Side-chain swaps in a minibinder for a bacterial MaoC family dehydratase

The starting design, an 85-residue minibinder, lays its fourth strand along an edge strand of the target, a bacterial MaoC family dehydratase, and rests its first helix on the adjoining sheet. All structures and effects here are computed, and none rests on a binding measurement.

Target: MNVKRINDFKIGDKEFFSKTISESDVYLYAGVTGDLAPHHVNADYAKGTRFQERIAHGLLIAGVMSSALTKLVAPGAVTLSHEVFFLAPVYFGDTVYAEVEVKEVDLEKRVLIIRTVVRNQNGVMVLDGSAVEKFPKAAREEKDAR

Starting design: SREEVRRRVRELVAKDRPTADDVKELADFVRREFLDPDSTVRYDESGGTVTASITRPDDDALGYNAFINLDRRAGSSLFVYFSNF

Modelled complex:
Amino acid sequence: MNVKRINDFKIGDKEFFSKTISESDVYLYAGVTGDLAPHHVNADYAKGTRFQERIAHGLLIAGVMSSALTKLVAPGAVTLSHEVFFLAPVYFGDTVYAEVEVKEVDLEKRVLIIRTVVRNQNGVMVLDGSAVEKFPKAAREEKDAR
Amino acid sequence: SREEVRRRVRELVAKDRPTADDVKELADFVRREFLDPDSTVRYDESGGTVTASITRPDDDALGYNAFINLDRRAGSSLFVYFSNF
Repeated sequence: MNVKRINDFKIGDKEFFSKTISESDVYLYAGVTGDLAPHHVNADYAKGTRFQERIAHGLLIAGVMSSALTKLVAPGAVTLSHEVFFLAPVYFGDTVYAEVEVKEVDLEKRVLIIRTVVRNQNGVMVLDGSAVEKFPKAAREEKDAR
Repeated sequence: SREEVRRRVRELVAKDRPTADDVKELADFVRREFLDPDSTVRYDESGGTVTASITRPDDDALGYNAFINLDRRAGSSLFVYFSNF
């Protein structure tokens, strides 16, 4: 297991991950998180929405993106932030393609700025965002100051 | 624009000690730029976590719902997401 360090990266470094989103994936996510919104889990209800069918949770799709991010920066990085726009729905049976790309390297602050994008099988962007990943120096225990 | 939101998120997370006021400032910006003026804003601050939830007046309204979560417990981390569907 090779622990990654900030010096291992350059602008343009990329990683990828893809997955077909199944009904099982969505229901497992709903069960684990408790997010039972009816447009995810009630097909009859979903017919009456602008989606016309059940859709995957946006945060499930962000989780797929996180798999690409893990391939890029783990182990070694701690995520400081995610900023995420959910731009289009993902339907059961859709395949999503995540791509994460280093856009900036800040050696002084020991962070990467990474663009995080997910597209479906038709090339439609379903997620656009960014992540800030920090590569701390040798591990130190940080405690609540109070 | 999404780029301006991205810039502000980067600036906030780069602070040594981001505050609840930093979250409010970001939420105010997001509300002005992306949300229906009738959107509901709810803040919650407890346990070293500051949350802003901004909800459009109905599911068919234009613009975004937004969720901003600043966690200060073990070094700062920031989660921000927006949905327009």

Binder Leu78, Val80 and Phe82 form backbone hydrogen bonds along the target's Leu80 to Phe86 stretch. On the helix, Arg2 and Arg6 both pair with target Asp128, while the binder's terminal Phe85 lies among target Phe51, Ile55 and Phe86 through Pro89. Each mutant is compared with the template, the best design so far, and swaps always name binder residues.

What does Val9Arg + Tyr64Asp + Ser83Asp do to the starting design?

Result: Predicted affinity falls sharply. In the template, helix residue Val9 touches target Glu83, strand residue Ser83 touches target Phe86, and Tyr64 grazes target Phe85 and Leu87. The mutant has no reliable pose. Burying new charges may be costly, but no single swap can be blamed.

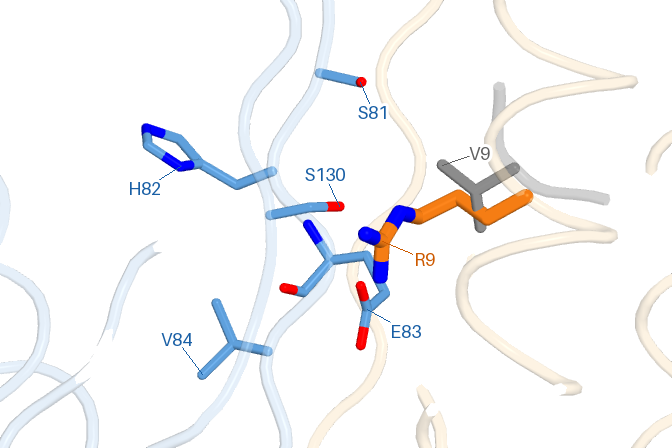
Val9Arg laid onto the earlier pose near target Glu83 and Ser130, with the old side chain gray, the new orange and target residues blue. Dashes in these pictures mark polar contacts in a single prediction; the text follows the consensus of the predictions, so the two can differ.

How does Arg10Leu fare?

Result: It ranks higher and becomes the template. This helix position gives up a salt bridge to target Glu104 but stays against target Ile113, and binder Arg6 gains a hydrogen bond to the target's Gly129 backbone. Leucine probably suits the nonpolar isoleucine better than a long, charged side chain does.

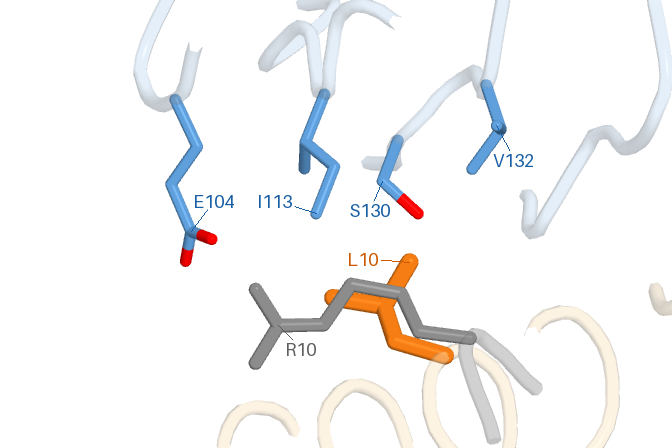
Arg10Leu with target Glu104 and Ile113.

What happens with Arg2Asn?

Result: The calculation strongly disfavors it. At the start of the helix, Arg2 lies against target Phe85 and Leu87 and pairs with Asp128. Short, neutral asparagine retains only the Phe85 contact, suggesting that reach and charge matter here.

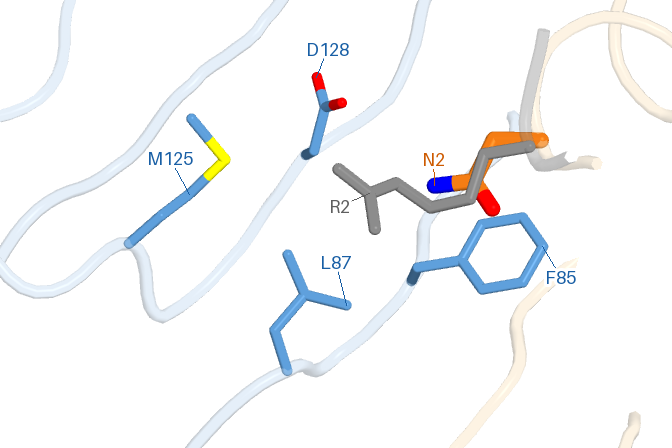
Arg2Asn with target Phe85, Leu87 and Asp128.

What is the effect of Val13Phe + Tyr81Trp?

Result: The pair ranks far lower. On the helix, Phe13 keeps valine's contacts with target Leu80 and Ser81 and adds Val132. On the strand, Trp81 meets target Val84 and Phe86 as tyrosine did. These contacts do not explain the drop, though crowding by a larger ring is possible.

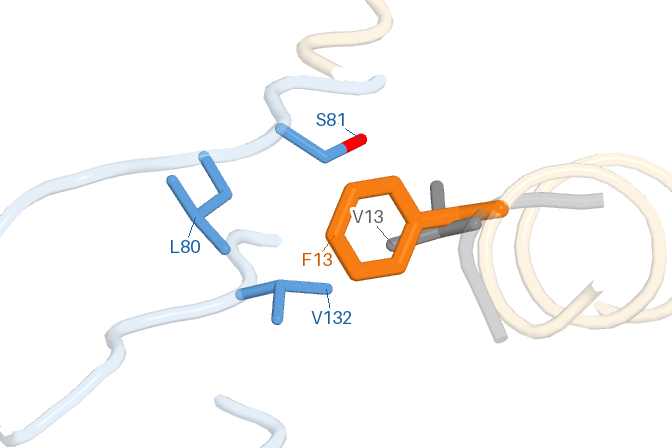
Val13Phe with target Leu80, Ser81 and Val132.

How does Arg2Met compare?

Result: It is expected to hurt. Like asparagine, methionine touches target Phe85 but loses Leu87 and the Asp128 salt bridge. Its penalty is milder, perhaps because a longer nonpolar chain covers the ring better.

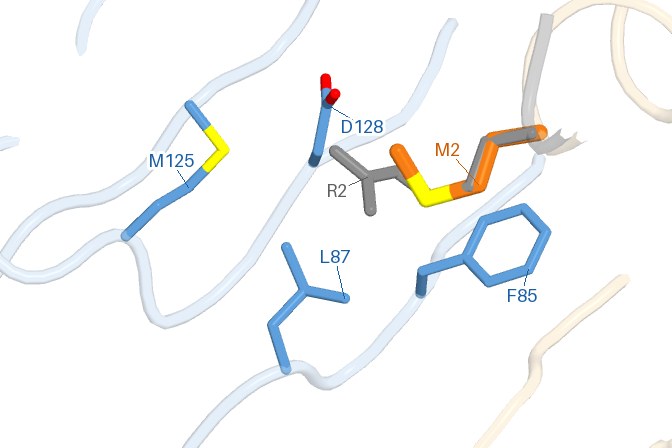
Arg2Met with target Phe85, Leu87 and Asp128.

What follows from Phe82Ile + Asn84Leu?

Result: Predicted affinity rises, and both swaps enter the template. Ile82 preserves the strand pairing and the contact with target Phe85. In the tail, Asn84's backbone hydrogen bond to target Arg50 gives way to Leu84 leaning on target Phe85 and pairing with the Phe86 backbone. Binder Leu62 also gains contacts with target His39, Thr49 and Arg50. Longer pairing and added nonpolar cover plausibly help, though the credit cannot be divided.

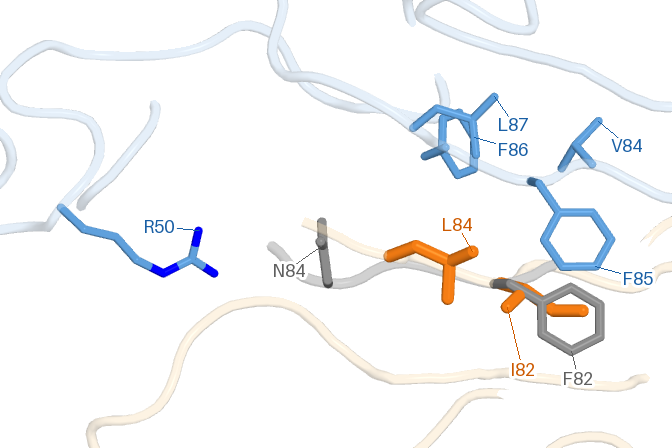
Phe82Ile + Asn84Leu with target Arg50, Phe85 and Phe86.

Where does Leu62Ile + Ile82Met rank?

Result: It ranks far below the template. Loop residue 62 keeps target Phe51 but loses His39, Thr49 and its backbone bond to Arg50. Met82 makes the same contacts as isoleucine, yet favors a strand less and might loosen the fit. Either swap could be responsible.

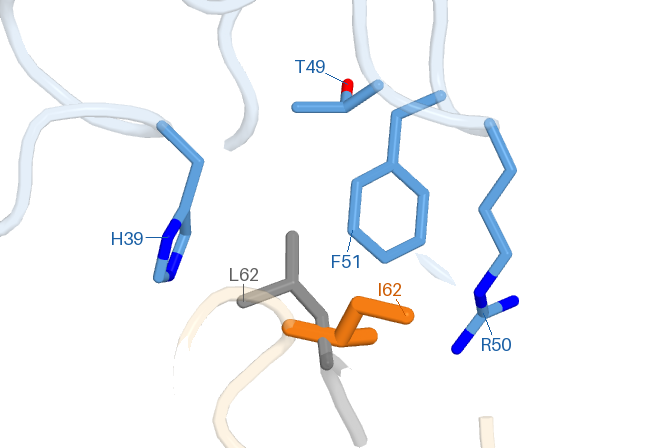
Leu62Ile with target His39, Thr49, Arg50 and Phe51.

What does Leu10Arg + Ile82Phe do?

Result: This double reversion is expected to hurt badly. Arg10 recovers its salt bridge to target Glu104, while binder Arg6 loses its bond to target Gly129. Phe82 keeps isoleucine's contacts. Arginine has already fared worse than leucine at position 10, so the share due to Phe82 is uncertain.

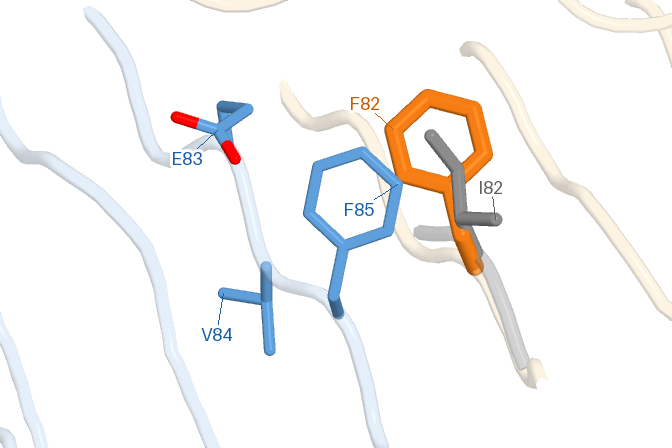
Ile82Phe with target Glu83, Val84 and Phe85.

How does the calculation treat Ala14Tyr + Phe85Leu?

Result: The ranking barely moves, and the template stays. Helix residue Ala14 only brushes target Lys109, whereas tyrosine lies against Lys109 and Val111 and hydrogen-bonds to Asp106. Leu85 keeps all the terminal phenylalanine's contacts. Extra contacts need not bring a gain, although opposing effects could be cancelling.

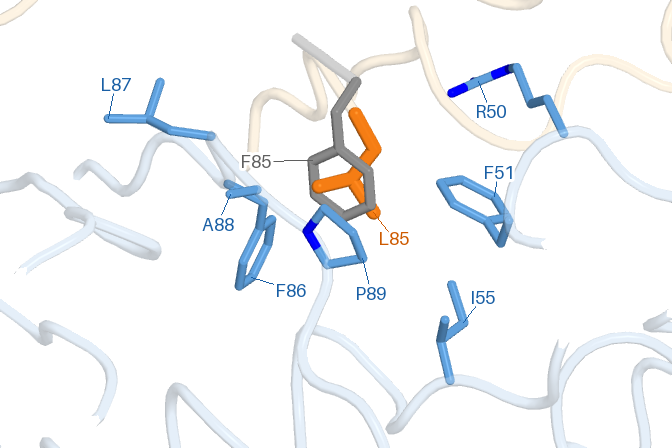
Phe85Leu with target Phe51, Phe86 and Pro89.

What about Tyr81Trp alone?

Result: Predicted affinity is essentially unchanged, and Tyr81 is kept. Both rings rest on target Leu59 and Phe86. This tolerance points to Phe13 as the likelier problem in the earlier pair, though the template has since changed.

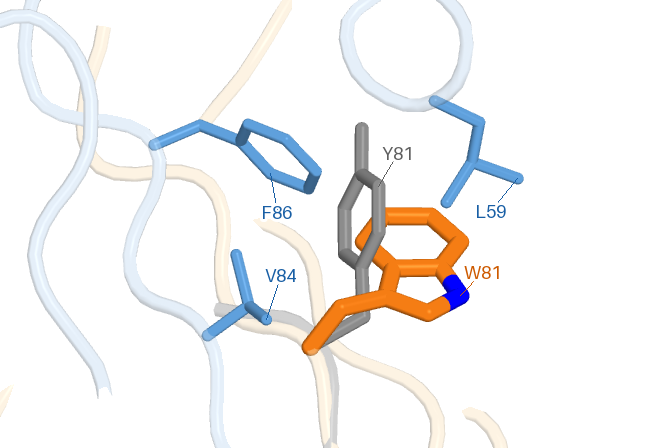
Tyr81Trp with target Leu59, Val84 and Phe86.

What comes of Arg2Met + Leu10Met + Phe85Ile?

Result: The mutant is disfavored by the calculation. Met2 again forfeits target Asp128 and Leu87, Met10 adds target Val132 to Ile113, and Ile85 retains phenylalanine's contacts. Arg2Met was unfavorable alone and may account for the decline.

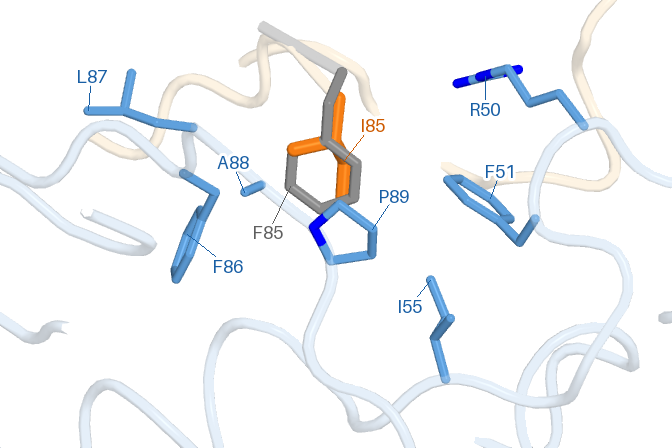
Phe85Ile with target Phe51, Leu87 and Pro89.

How does Val80His fare?

Result: Predicted affinity falls steeply. The strand's backbone bonds to target His82 and Val84 survive, but contact with Glu83 goes. Binder Val13 also leaves target Leu80, and binder Leu62 leaves target His39 and Thr49. A bulkier, polar ring in mid-strand may shift how the whole binder sits.

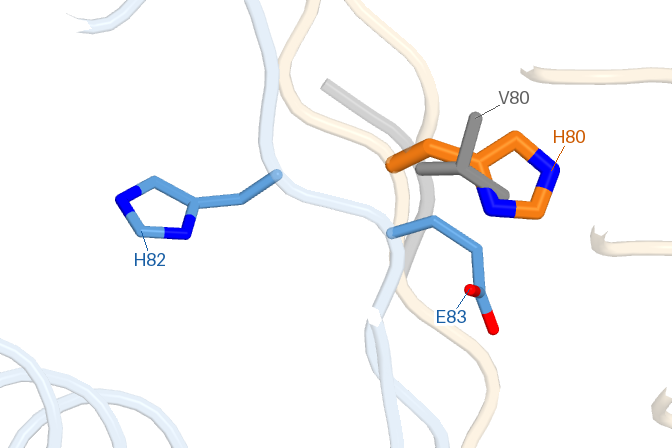
Val80His with target His82 and Glu83.

What is the effect of Val13Thr?

Result: It ranks about level with the template, which stands. Threonine, close to valine in shape, keeps target Leu80 and Val132 and adds a hydrogen bond to Ser81. That bond may merely repay the cost of taking a hydroxyl out of water.

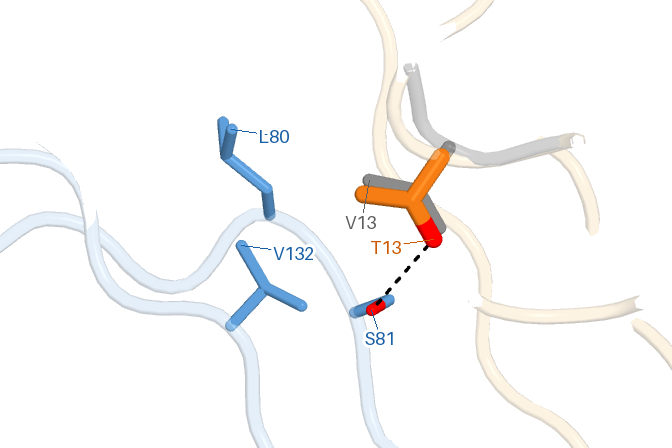
Val13Thr with target Leu80, Ser81 and Val132.

Where does Arg31Ala + Val80Ile + Ile82Phe land?

Result: The calculation puts it far lower. Position 31, in the second helix, has no lasting target contact with either residue. Ile80 and Phe82 keep their predecessors' contacts, while binder Leu62 loses target Thr49 and Arg50. Every move away from Ile82 has accompanied a large drop, hinting that its compact, branched shape matters, but none was made alone.

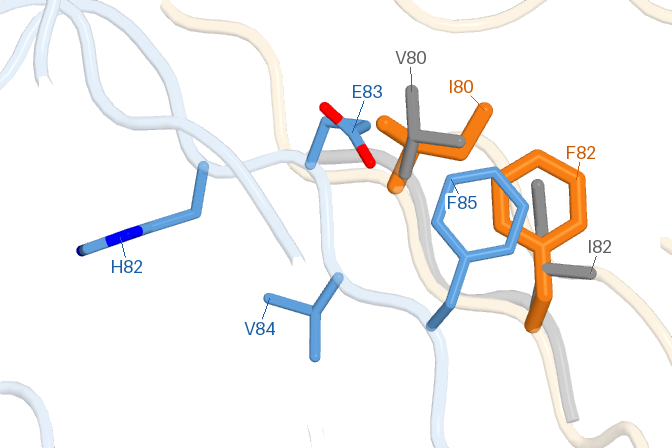
Val80Ile + Ile82Phe with target His82, Glu83, Val84 and Phe85.

What happens with Leu62Ile + Phe79Asp + Phe85Ile?

Result: The combination is favored by the calculation and becomes the template. On the strand, Phe79's contacts with target Leu59, His82 and Val84 are exchanged for a hydrogen bond from Asp79 to the His82 backbone. Ile85 keeps the terminal contacts, and binder Leu78 gains a backbone bond to target Ser81. Ile62 loses the Arg50 bond but this time holds target His39, Thr49 and Phe51, which casts suspicion on Met82 in its earlier pairing. Added hydrogen bonds along the strand may help, but no swap is isolated.

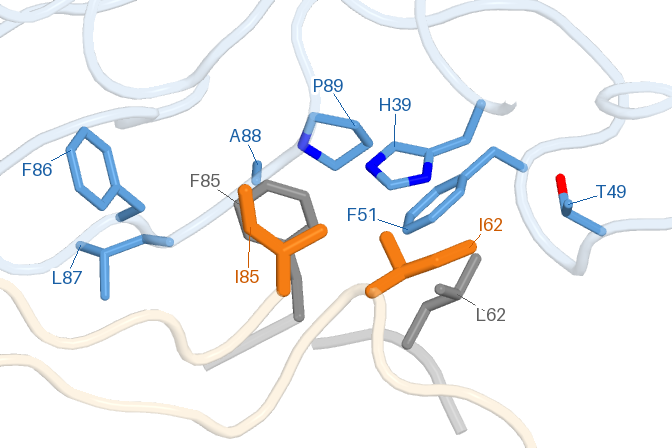
Leu62Ile + Phe85Ile with target His39, Thr49, Phe51 and Pro89.

How does Tyr64Leu + Val80Phe compare?

Result: It ranks lower. In the third strand, Leu64 gives up tyrosine's faint contact with target Arg50. Phe80 gains target Glu83 and Phe85, but binder Leu78 loses its backbone pairing with target His82, and binder Ile62 loses target Thr49. As with histidine, bulk at position 80 may disturb the neighboring fit.

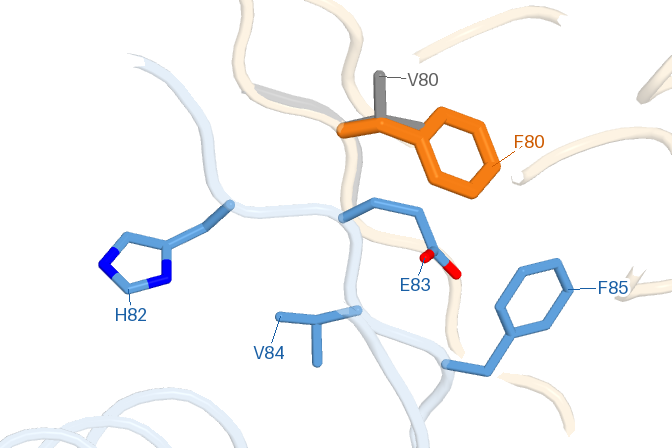
Val80Phe with target His82, Glu83 and Phe85.

What does Ser77Thr do?

Result: It is expected to make little difference, and serine stays. Both residues touch target Leu80 at the start of the paired strand, so the added methyl group appears to contribute little.

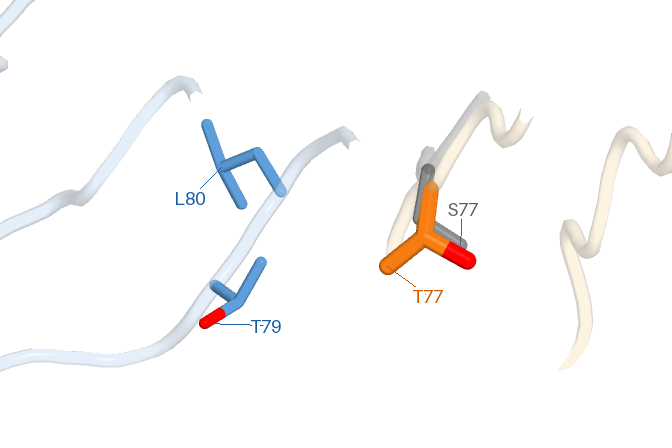
Ser77Thr with target Thr79 and Leu80.

The best design overall carries Arg10Leu + Leu62Ile + Phe79Asp + Phe82Ile + Asn84Leu + Phe85Ile. It ranks far above the start, and its interface is predicted with confidence.

Final design: SREEVRRRVLELVAKDRPTADDVKELADFVRREFLDPDSTVRYDESGGTVTASITRPDDDAIGYNAFINLDRRAGSSLDVYISLI

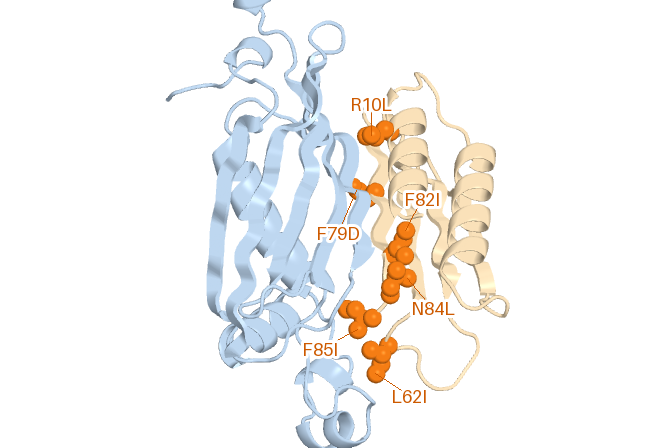
The final complex, with the target pale blue, the binder pale orange and side chains that differ from the start as orange spheres.

For this target, the predictions favor a binder strand paired along target Leu80 to Phe86, with compact, branched side chains at binder Val80 and Ile82. Binder Leu84 covers target Phe85, and either tyrosine or tryptophan at binder position 81 covers target Leu59 and Phe86. Nonpolar residues at binder positions 62 and 85 flank target Phe51, and the latter need not be aromatic. Asp79, bonded to the target's His82 backbone, is supported only as part of a combination.

On the binder's helix, the predictions favor Arg2 reaching target Asp128, leucine at position 10 against target Ile113, and a small residue at 13 beside target Leu80. Arg6 keeps its salt bridges to target Glu83 and Asp128, though no swap tests it. The calculation argues against a neutral replacement for Arg2 and, less certainly because most such swaps came in groups, against rings at binder positions 13, 80 and 82 or new charges at 9, 64 and 83 together.